The target is a DUF1902 domain-containing protein from Campylobacterales.

Target sequence: MPAIFTANVEESDNDTWVIRLTDTEDTRQVICKDMDDFSKQLALMSEDYGSDIEVQWSKDDDVTDEHFYELHQQMAKIKEDLDLDD

Starting antibody Fv, numbered sequentially along each chain: VH: QVQLVESGGGVVRPGRSLRLSCAASGFIFSAKDMNWVRQAPGKGLEWVAYISSRSKYIYYRDSVKGRFTISRDDSKNTLYLQMNSLRTEDTAVYYCARQSAEFYSWGSYAIYLDVWGLGTTVTVSS VL: DIVMTQSPLSLSVTPGEPASISCRSSQSVKDSQGLTYLDWYLQKPGHSPQLLIYLVSKRFSGVPDRFSGSGSGTEYTLKISRVEAEDVGVYYCMQLLQFPYTFGQGTKLEIK

Modelled complex:
Amino acid sequence: MPAIFTANVEESDNDTWVIRLTDTEDTRQVICKDMDDFSKQLALMSEDYGSDIEVQWSKDDDVTDEHFYELHQQMAKIKEDLDLDD
Amino acid sequence: QVQLVESGGGVVRPGRSLRLSCAASGFIFSAKDMNWVRQAPGKGLEWVAYISSRSKYIYYRDSVKGRFTISRDDSKNTLYLQMNSLRTEDTAVYYCARQSAEFYSWGSYAIYLDVWGLGTTVTVSS
Amino acid sequence: DIVMTQSPLSLSVTPGEPASISCRSSQSVKDSQGLTYLDWYLQKPGHSPQLLIYLVSKRFSGVPDRFSGSGSGTEYTLKISRVEAEDVGVYYCMQLLQFPYTFGQGTKLEIK
């Protein structure tokens, strides 16, 4: 079974958004400011699991559609730079 | 419960104006993109206008551009359609519709119109 | 503009029998990530439209599994495996790839 991480998108101060990344195995948690930060933090947190990981995405109900689109633009850019597949 | 209720329809002569309202409840209105869709008597659905969350992007069908203005007041949970220079071909039931987006896969999302109002009737006749 | 063309425009079906409705787009409605933005809506008599299917084949919450969508390229199909009386109404396909969003002309489903 893969190690499961959750990634919840949240509205933040000053019309910004963040990602709460949680390792569900040991409850370690970090707040990522964007997708570049997310990819760095995920790599650090998953170092001992290798490639046997899964990320489950969600968002808070108050996350605007525009912030949701911005997240996906960043995800598309990073997809080529990360060794992670959906 | 999630609900959209339109109001402001009526019977007017060509060249006049009407303002439609769409009252939203049961969800965080400010977070959602919104649309107006109309349906002429006995005819199919026709998309009219779109406004993004926080009013950043606005689009219109060509036949209403310059005459209709879509807007929103997030503090009142209300979507608006100001209709100027009305023509007989604008006669329709007007629906507001919520656009929702959800995760699909890395870098991809779905969009769809998941909540529709009850409609308000606009009749433009001489 | 992307033109959506439905056939047939009217369909009369015996209860319990299958129904099939076609929709053709004048150009691809697939985005750069490979997702196809094609929805199906039902408008029952006297009611507002309701979402049935999104992304060609995904059933919206609460939609019975007798409804299914399929398609590729520019041709899409909505199927009802066994038509029930409550399925009466007008079915619309819709593309949401680009503005203006556009609907097909509608297909009226009636019970024989």

Nothing here is measured; all structures and effects on binding are computed predictions.

## Step 1: Heavy-chain K56R, A101V and W106F with light-chain Y37F

Of the residues replaced, heavy-chain A101 rests against target F68, and heavy-chain W106 lies on target M35, M75, I78 and K79. Heavy-chain K56 and light-chain Y37 have no lasting contact. For this binder, the combination is predicted to hinder binding severely. No reliable complex emerges, so the loss cannot be assigned to any one mutation, and the starting design remains the parent.

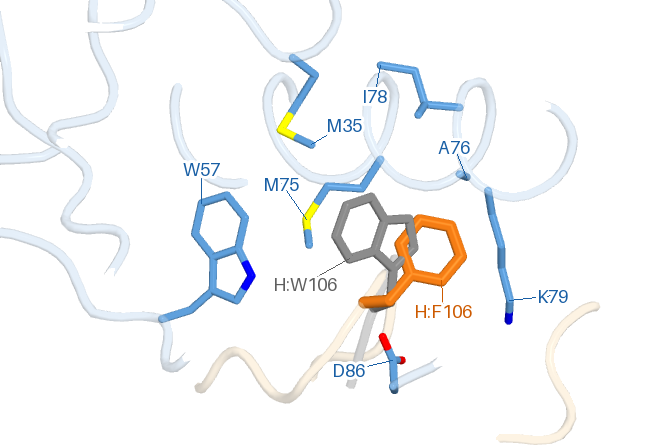
Heavy-chain W106F is overlaid on the parent's pose, with the old side chain gray, the new one orange and target residues, including M35, M75, I78 and K79, blue. Only one of the repeated predictions is pictured each time, with dashes for its possible hydrogen bonds; the text goes by what most predictions agree on, which may be fewer bonds.

## Step 2: Heavy-chain A101V

Alone, A101V enlarges the CDR-H3 alanine that touches target F68. Predicted binding goes up, and the variant becomes the parent. The valine keeps that contact and also reaches target D65 and Y69, while heavy-chain D33 settles against Y69 and heavy-chain Y57 eases off target E66. A branched hydrophobic side chain probably fills the space beside the target's aromatic rings better than a methyl group does.

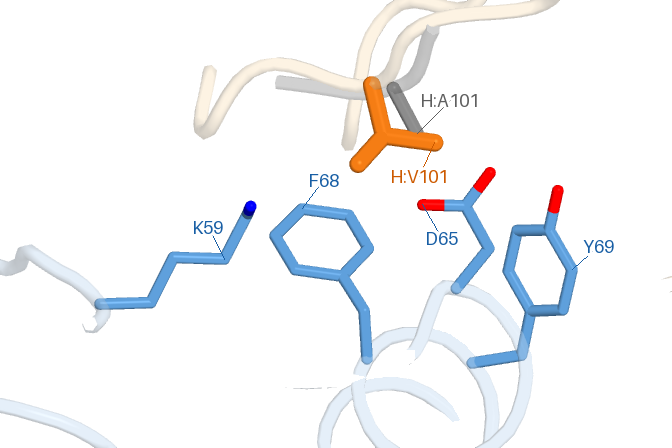
Heavy-chain A101V is shown with target K59, D65, F68 and Y69.

## Step 3: Heavy-chain A31T

In CDR-H1, A31 sits against target D62 and shares a backbone hydrogen bond with target D65. With A31T applied, binding is expected to be greatly reduced. The threonine keeps these contacts and adds target V63 and T64. Elsewhere, CDR-H2 gains contacts with target E66 and E70, but heavy-chain F103 leaves target S58 and K59. The added bulk may tip the binder away from that strand.

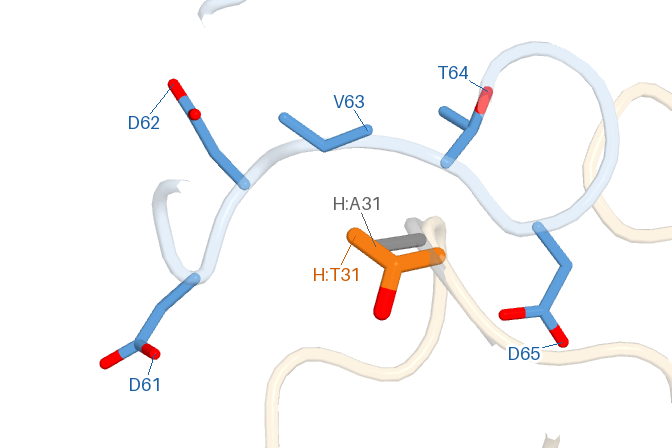
Heavy-chain A31T is shown beside target residues D61 to D65.

## Step 4: Heavy-chain W106N

In the parent, W106 of CDR-H3 covers target M35, F38, M75, I78 and K79 and hydrogen-bonds to the M75 backbone. For this binder, W106N strongly hinders modelled binding. The variant cannot be placed on the target with confidence. A small polar amide is presumably a poor match for this largely hydrophobic patch.

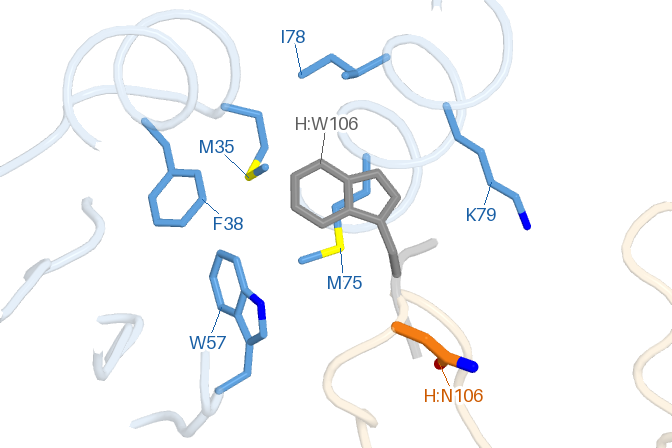
Heavy-chain W106N is overlaid on the parent's pose near target M35, F38, M75 and I78.

## Step 5: Heavy-chain A31D, S53H, R54K and W106M

Before mutation, A31 meets target D62 and D65, S53 bonds to the backbone of target E66, R54 engages target D15, T64 and H67, and W106 covers the hydrophobic patch. Predicted binding goes down sharply with this set. No dependable structure is available to interpret, and with all three heavy-chain CDRs altered, the contributions cannot be separated.

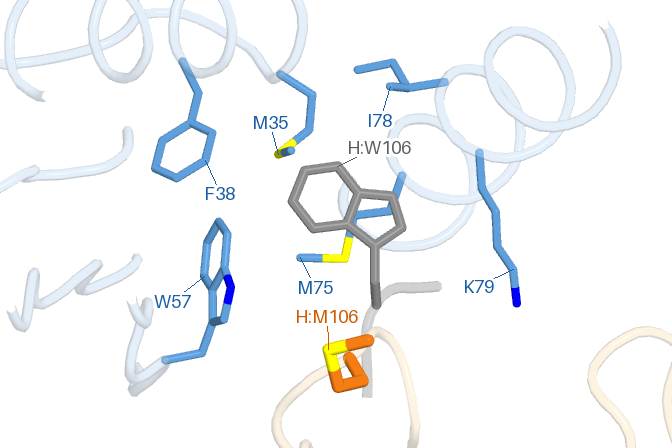
Heavy-chain W106M, from the combined variant, is overlaid on the parent's pose near target M35, M75, I78 and K79.

## Step 6: Heavy-chain W106M

Here W106M is made alone, replacing the ring that lies over target M35, F38, M75, I78 and K79. With it applied, computed binding is greatly reduced, and the binder again has no well-defined position. Methionine is hydrophobic but flexible, which suggests that the patch needs the flat, rigid face of an aromatic ring.

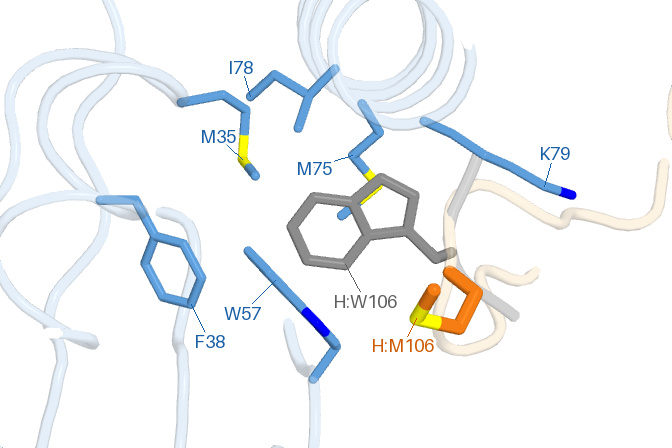
Heavy-chain W106M is overlaid on the parent's pose near target M35, F38, W57 and M75.

## Step 7: Heavy-chain Y57E

Y57 in CDR-H2 only grazes target E66 in the parent. For this binder, Y57E is predicted to hinder binding severely. The modelled complex is too uncertain to show new contacts, but repulsion between the introduced carboxylate and target E66 is a plausible cause.

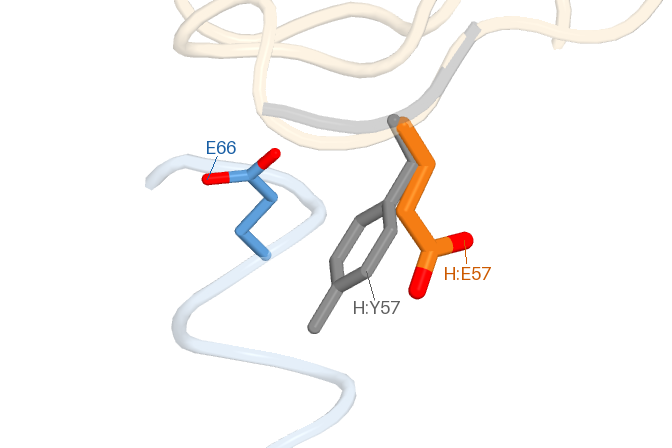
Heavy-chain Y57E is overlaid on the parent's pose beside target E66.

## Step 8: Heavy-chain E102L

E102L replaces a CDR-H3 glutamate that makes only glancing contact with target F68. Predicted binding falls steeply, and no trustworthy arrangement is found. The parent's contacts do not explain the loss, although the glutamate might help shape the loop that presents heavy-chain F103.

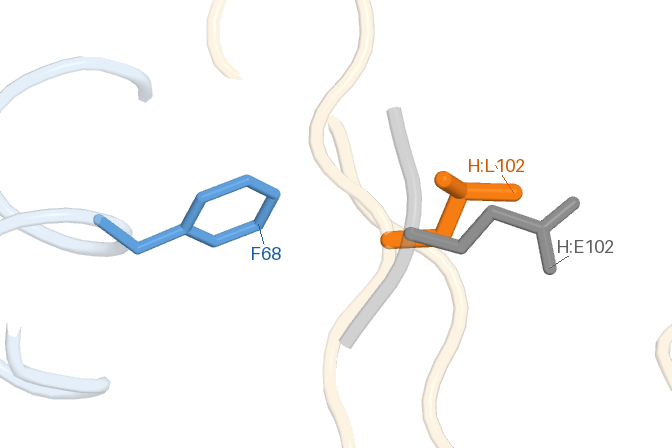
Heavy-chain E102L is overlaid on the parent's pose beside target F68.

## Step 9: Heavy-chain K56S

In the current parent, K56 of CDR-H2 leans on target E66. With K56S applied, binding is expected to be enhanced, and the mutation is carried forward. The serine forms side-chain and backbone hydrogen bonds with that glutamate. The backbones of heavy-chain R54 and S55 now bond to it too, and heavy-chain Y57 closes against it. The short polar side chain probably lets the loop wrap around the carboxylate, outweighing the lost positive charge.

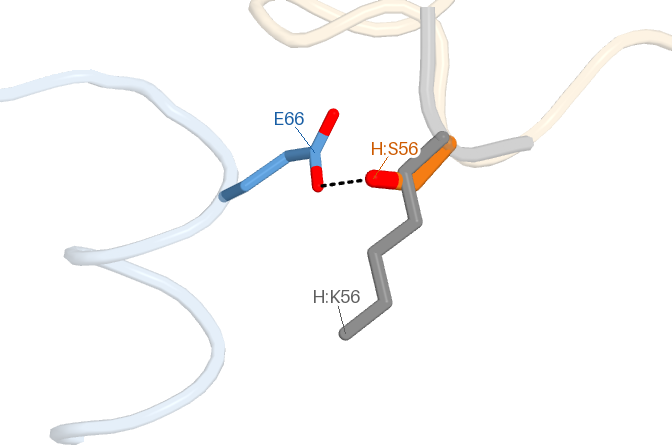
Heavy-chain K56S is shown with target E66.

## Step 10: Heavy-chain V101P

V101P replaces the valine lodged against target D65, F68 and Y69. For this binder, the mutation greatly hinders predicted binding. The proline holds no stable contact and the binder shifts, so that heavy-chain D33 loses its packing with target Y69 and heavy-chain S55 its bond to target E66. Proline restricts the backbone and lacks an amide hydrogen, either of which could distort CDR-H3.

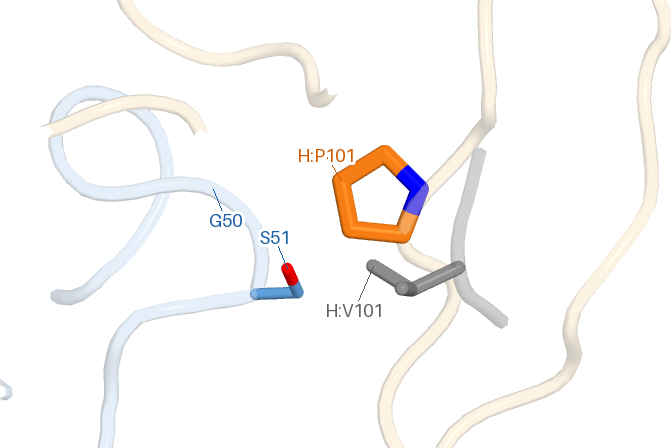
Heavy-chain V101P is shown near target G50 and S51, with the parent overlaid on the new pose.

## Step 11: Heavy-chain R54K, Q99K and W106F with light-chain Q33N

Heavy-chain R54 forms salt bridges with target D15 and E66, Q99 brushes target D65 and Y69, and W106 covers the hydrophobic patch. Light-chain Q33 skims target A76 and K79. Predicted binding goes up, and all four mutations pass into the parent.

Heavy-chain K54 keeps the salt bridge to target D15, loses that to E66 and hydrogen-bonds to H67. Heavy-chain K99 gains a hydrogen bond to target Y69, as does light-chain N33 to target K79. Heavy-chain F106 still covers target M35, M75, I78 and K79, though without the F38 contact or the bond to the M75 backbone. A smaller aromatic ring thus appears sufficient here. The new polar contacts may account for the gain, but no mutation can be credited individually.

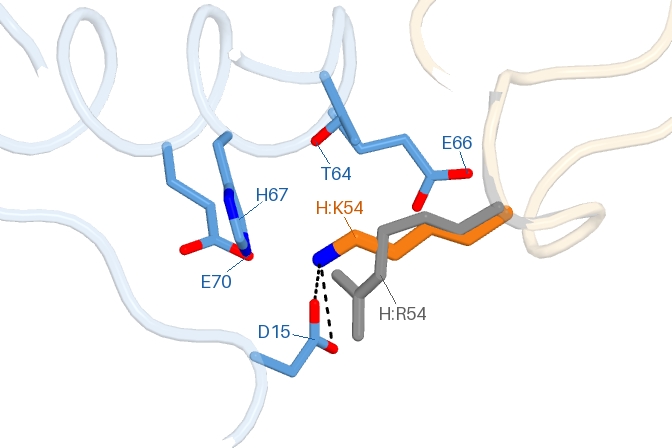
Heavy-chain R54K is shown with target D15, T64, E66, H67 and E70.

## Step 12: Heavy-chain S52Y, Y57H, G107S and S108D

In CDR-H2, S52 hydrogen-bonds to target E66 and Y57 rests against it. In CDR-H3, G107 and S108 lightly touch target H72. With all four mutations applied, modelled binding is much reduced. Y52 merely grazes target E70 and S107 target H72, while H57 and D108 have no steady partner. Heavy-chain K54 also releases target E66. Disruption of the site around that glutamate is a likely cause, although the mutations are not separated.

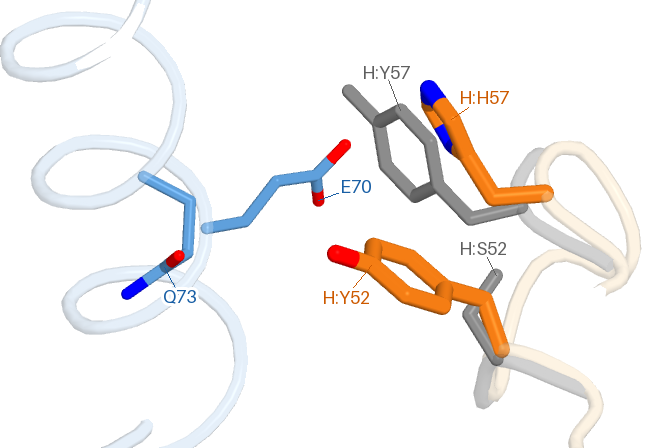
Heavy-chain S52Y and Y57H are shown near target E70 and Q73, with the parent overlaid on the new pose.

## Step 13: Heavy-chain S108R

S108R puts a long, positive side chain in place of a serine that scarcely reaches target H72. For this binder, the mutation is predicted to be roughly binding-neutral, and the parent is retained. The arginine lies near the like charge of target K79 and gains no favorable contact. It probably has enough freedom at this edge of the interface to cost little.

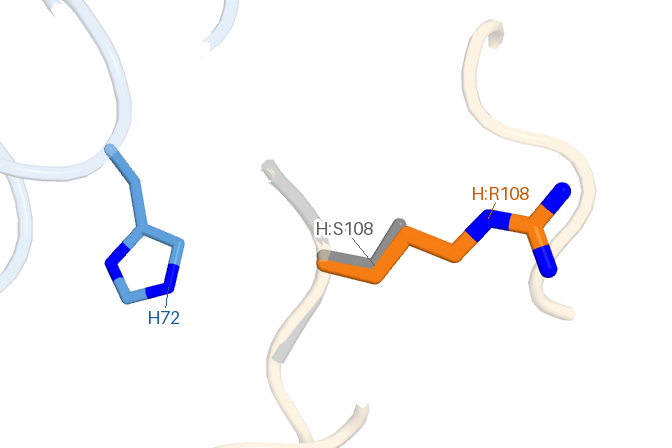
Heavy-chain S108R is shown with target H72.

## Step 14: Heavy-chain S30T, D33R, S52Y and F103V

S30 has marginal contact with target T64, D33 bonds to target D65 and Y69, and S52 bonds to target E66. F103 sits among target W57, S58, K59, F68, L71 and H72. Computed binding drops sharply with these mutations, leaving no credible complex. Losing the ring between the target's strand and helix could be responsible, as could crowding at heavy-chain positions 33 and 52.

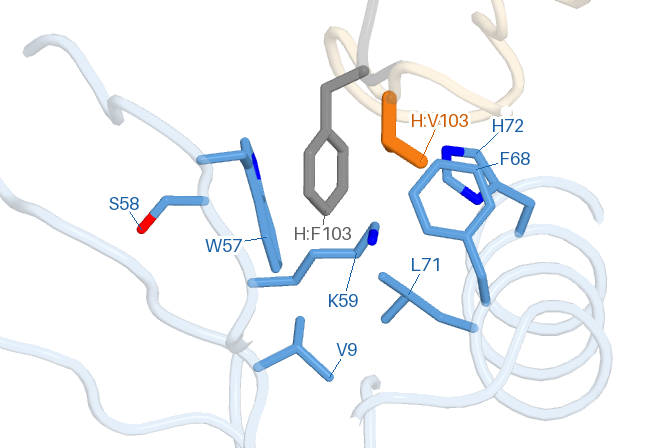
Heavy-chain F103V is overlaid on the parent's pose among target W57, K59, F68, L71 and H72.

## Step 15: Heavy-chain K54G

K54 forms a salt bridge with target D15 and contacts target T64, E66 and H67. With K54G applied, binding is expected to be about maintained, and the parent keeps its lysine. The glycine retains only a faint contact with target E66. The lysine's interactions may add little net stability, as is common for polar contacts that compete with water.

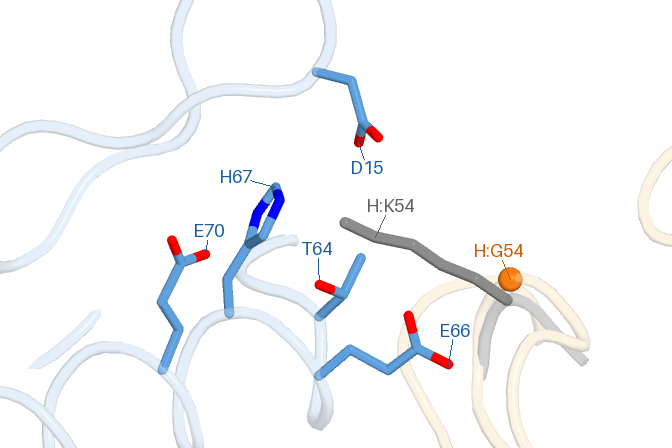
Heavy-chain K54G is shown with target D15, T64, E66 and H67.

## Step 16: Heavy-chain A31D

A31D, now alone, replaces the alanine that touches target D62 and bonds to the backbone of target D65. For this binder, it is predicted to hinder binding strongly. The aspartate makes the same contacts, so these do not explain the result. Repulsion from the acidic target loop is plausible, and the outcome with threonine suggests that size also matters.

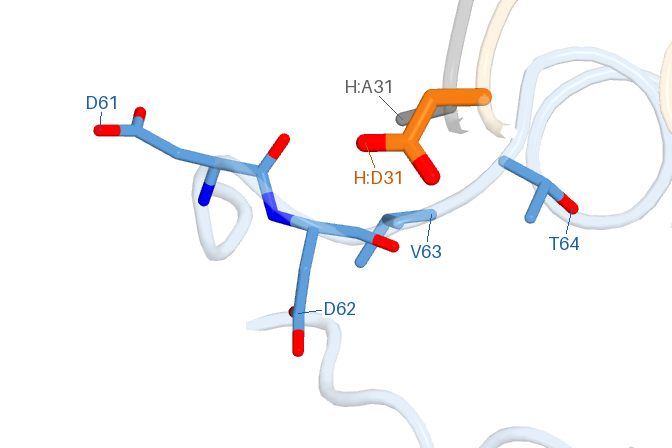
Heavy-chain A31D is shown beside target D61, D62, V63 and T64.

## Step 17: Heavy-chain D33Y

D33 in CDR-H1 hydrogen-bonds to target Y69 and, through its backbone, to target D65, whose like charge lies close by. With D33Y, predicted binding goes down steeply, and the binder's placement becomes uncertain. Any relief of repulsion is probably outweighed by forcing a large ring into a close-fitting polar site.

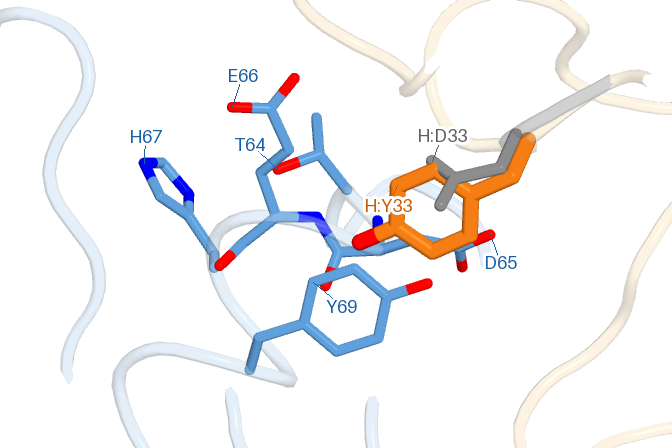
Heavy-chain D33Y is overlaid on the parent's pose near target D65, E66 and Y69.

## Step 18: Heavy-chain G107I

G107 in CDR-H3 lies just within reach of target H72 and M75. With G107I applied, modelled binding is reduced. The isoleucine presses against target M75 and K79, but neighboring heavy-chain F106 loses contact with target I78 and K79. The new side chain appears to gain its packing at the expense of the aromatic ring.

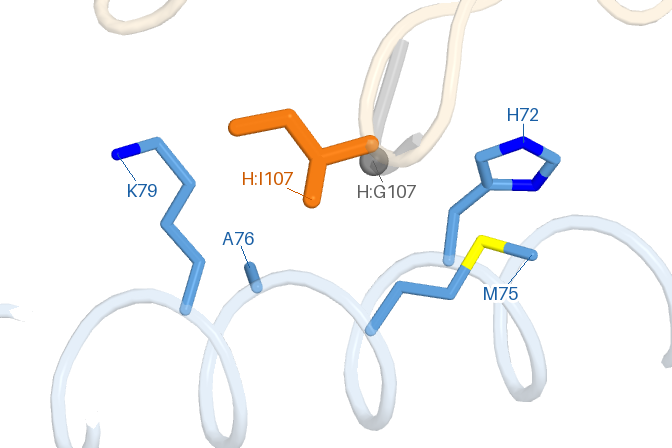
Heavy-chain G107I is shown with target H72, M75, A76 and K79.

## The resulting design and the target's preferences

The best design is the parent established in step 11, which is predicted to bind far better than the start, with a confidently modelled interface. It carries heavy-chain R54K, K56S, Q99K, A101V and W106F and light-chain Q33N.

Its sequence: VH: QVQLVESGGGVVRPGRSLRLSCAASGFIFSAKDMNWVRQAPGKGLEWVAYISSKSSYIYYRDSVKGRFTISRDDSKNTLYLQMNSLRTEDTAVYYCARKSVEFYSFGSYAIYLDVWGLGTTVTVSS VL: DIVMTQSPLSLSVTPGEPASISCRSSQSVKDSNGLTYLDWYLQKPGHSPQLLIYLVSKRFSGVPDRFSGSGSGTEYTLKISRVEAEDVGVYYCMQLLQFPYTFGQGTKLEIK

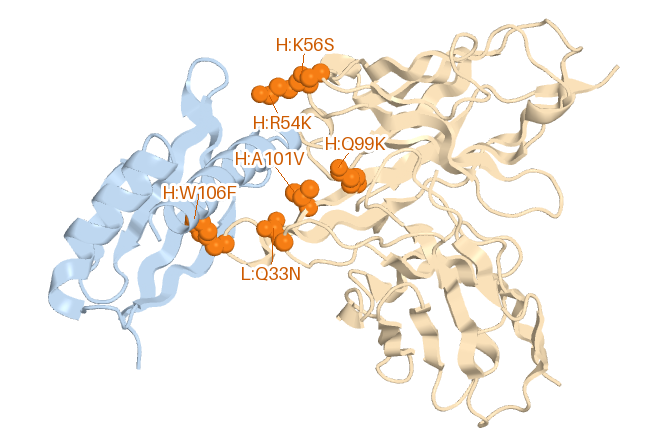
The whole final complex is shown with the target pale blue, the binder pale orange and the side chains that differ from the start as orange spheres.

The predictions favor a binder that lays hydrophobic CDR-H3 side chains along the target's helical surface from D65 to K79. On the heavy chain, this means valine at 101 beside target F68 and an aromatic ring at 106 over target M35, M75 and I78. Heavy-chain F103 and Y109 complete this face, though neither is varied alone.

Around the target's acidic stretch from D61 to E66, compact heavy-chain residues are favored: alanine at 31, aspartate at 33, and serines at 52 and 56 that hydrogen-bond to target E66. Heavy-chain K99 and light-chain N33 add hydrogen bonds whose separate value is unknown, while heavy-chain positions 54 and 108 tolerate some change.

On the heavy chain, the predictions disfavor new negative charge at 31 or 57, added bulk at 31, 33 or 107, proline at 101, leucine at 102 and non-aromatic residues at 106. An added contact seems worthwhile only when the aromatic residues of CDR-H3 stay seated.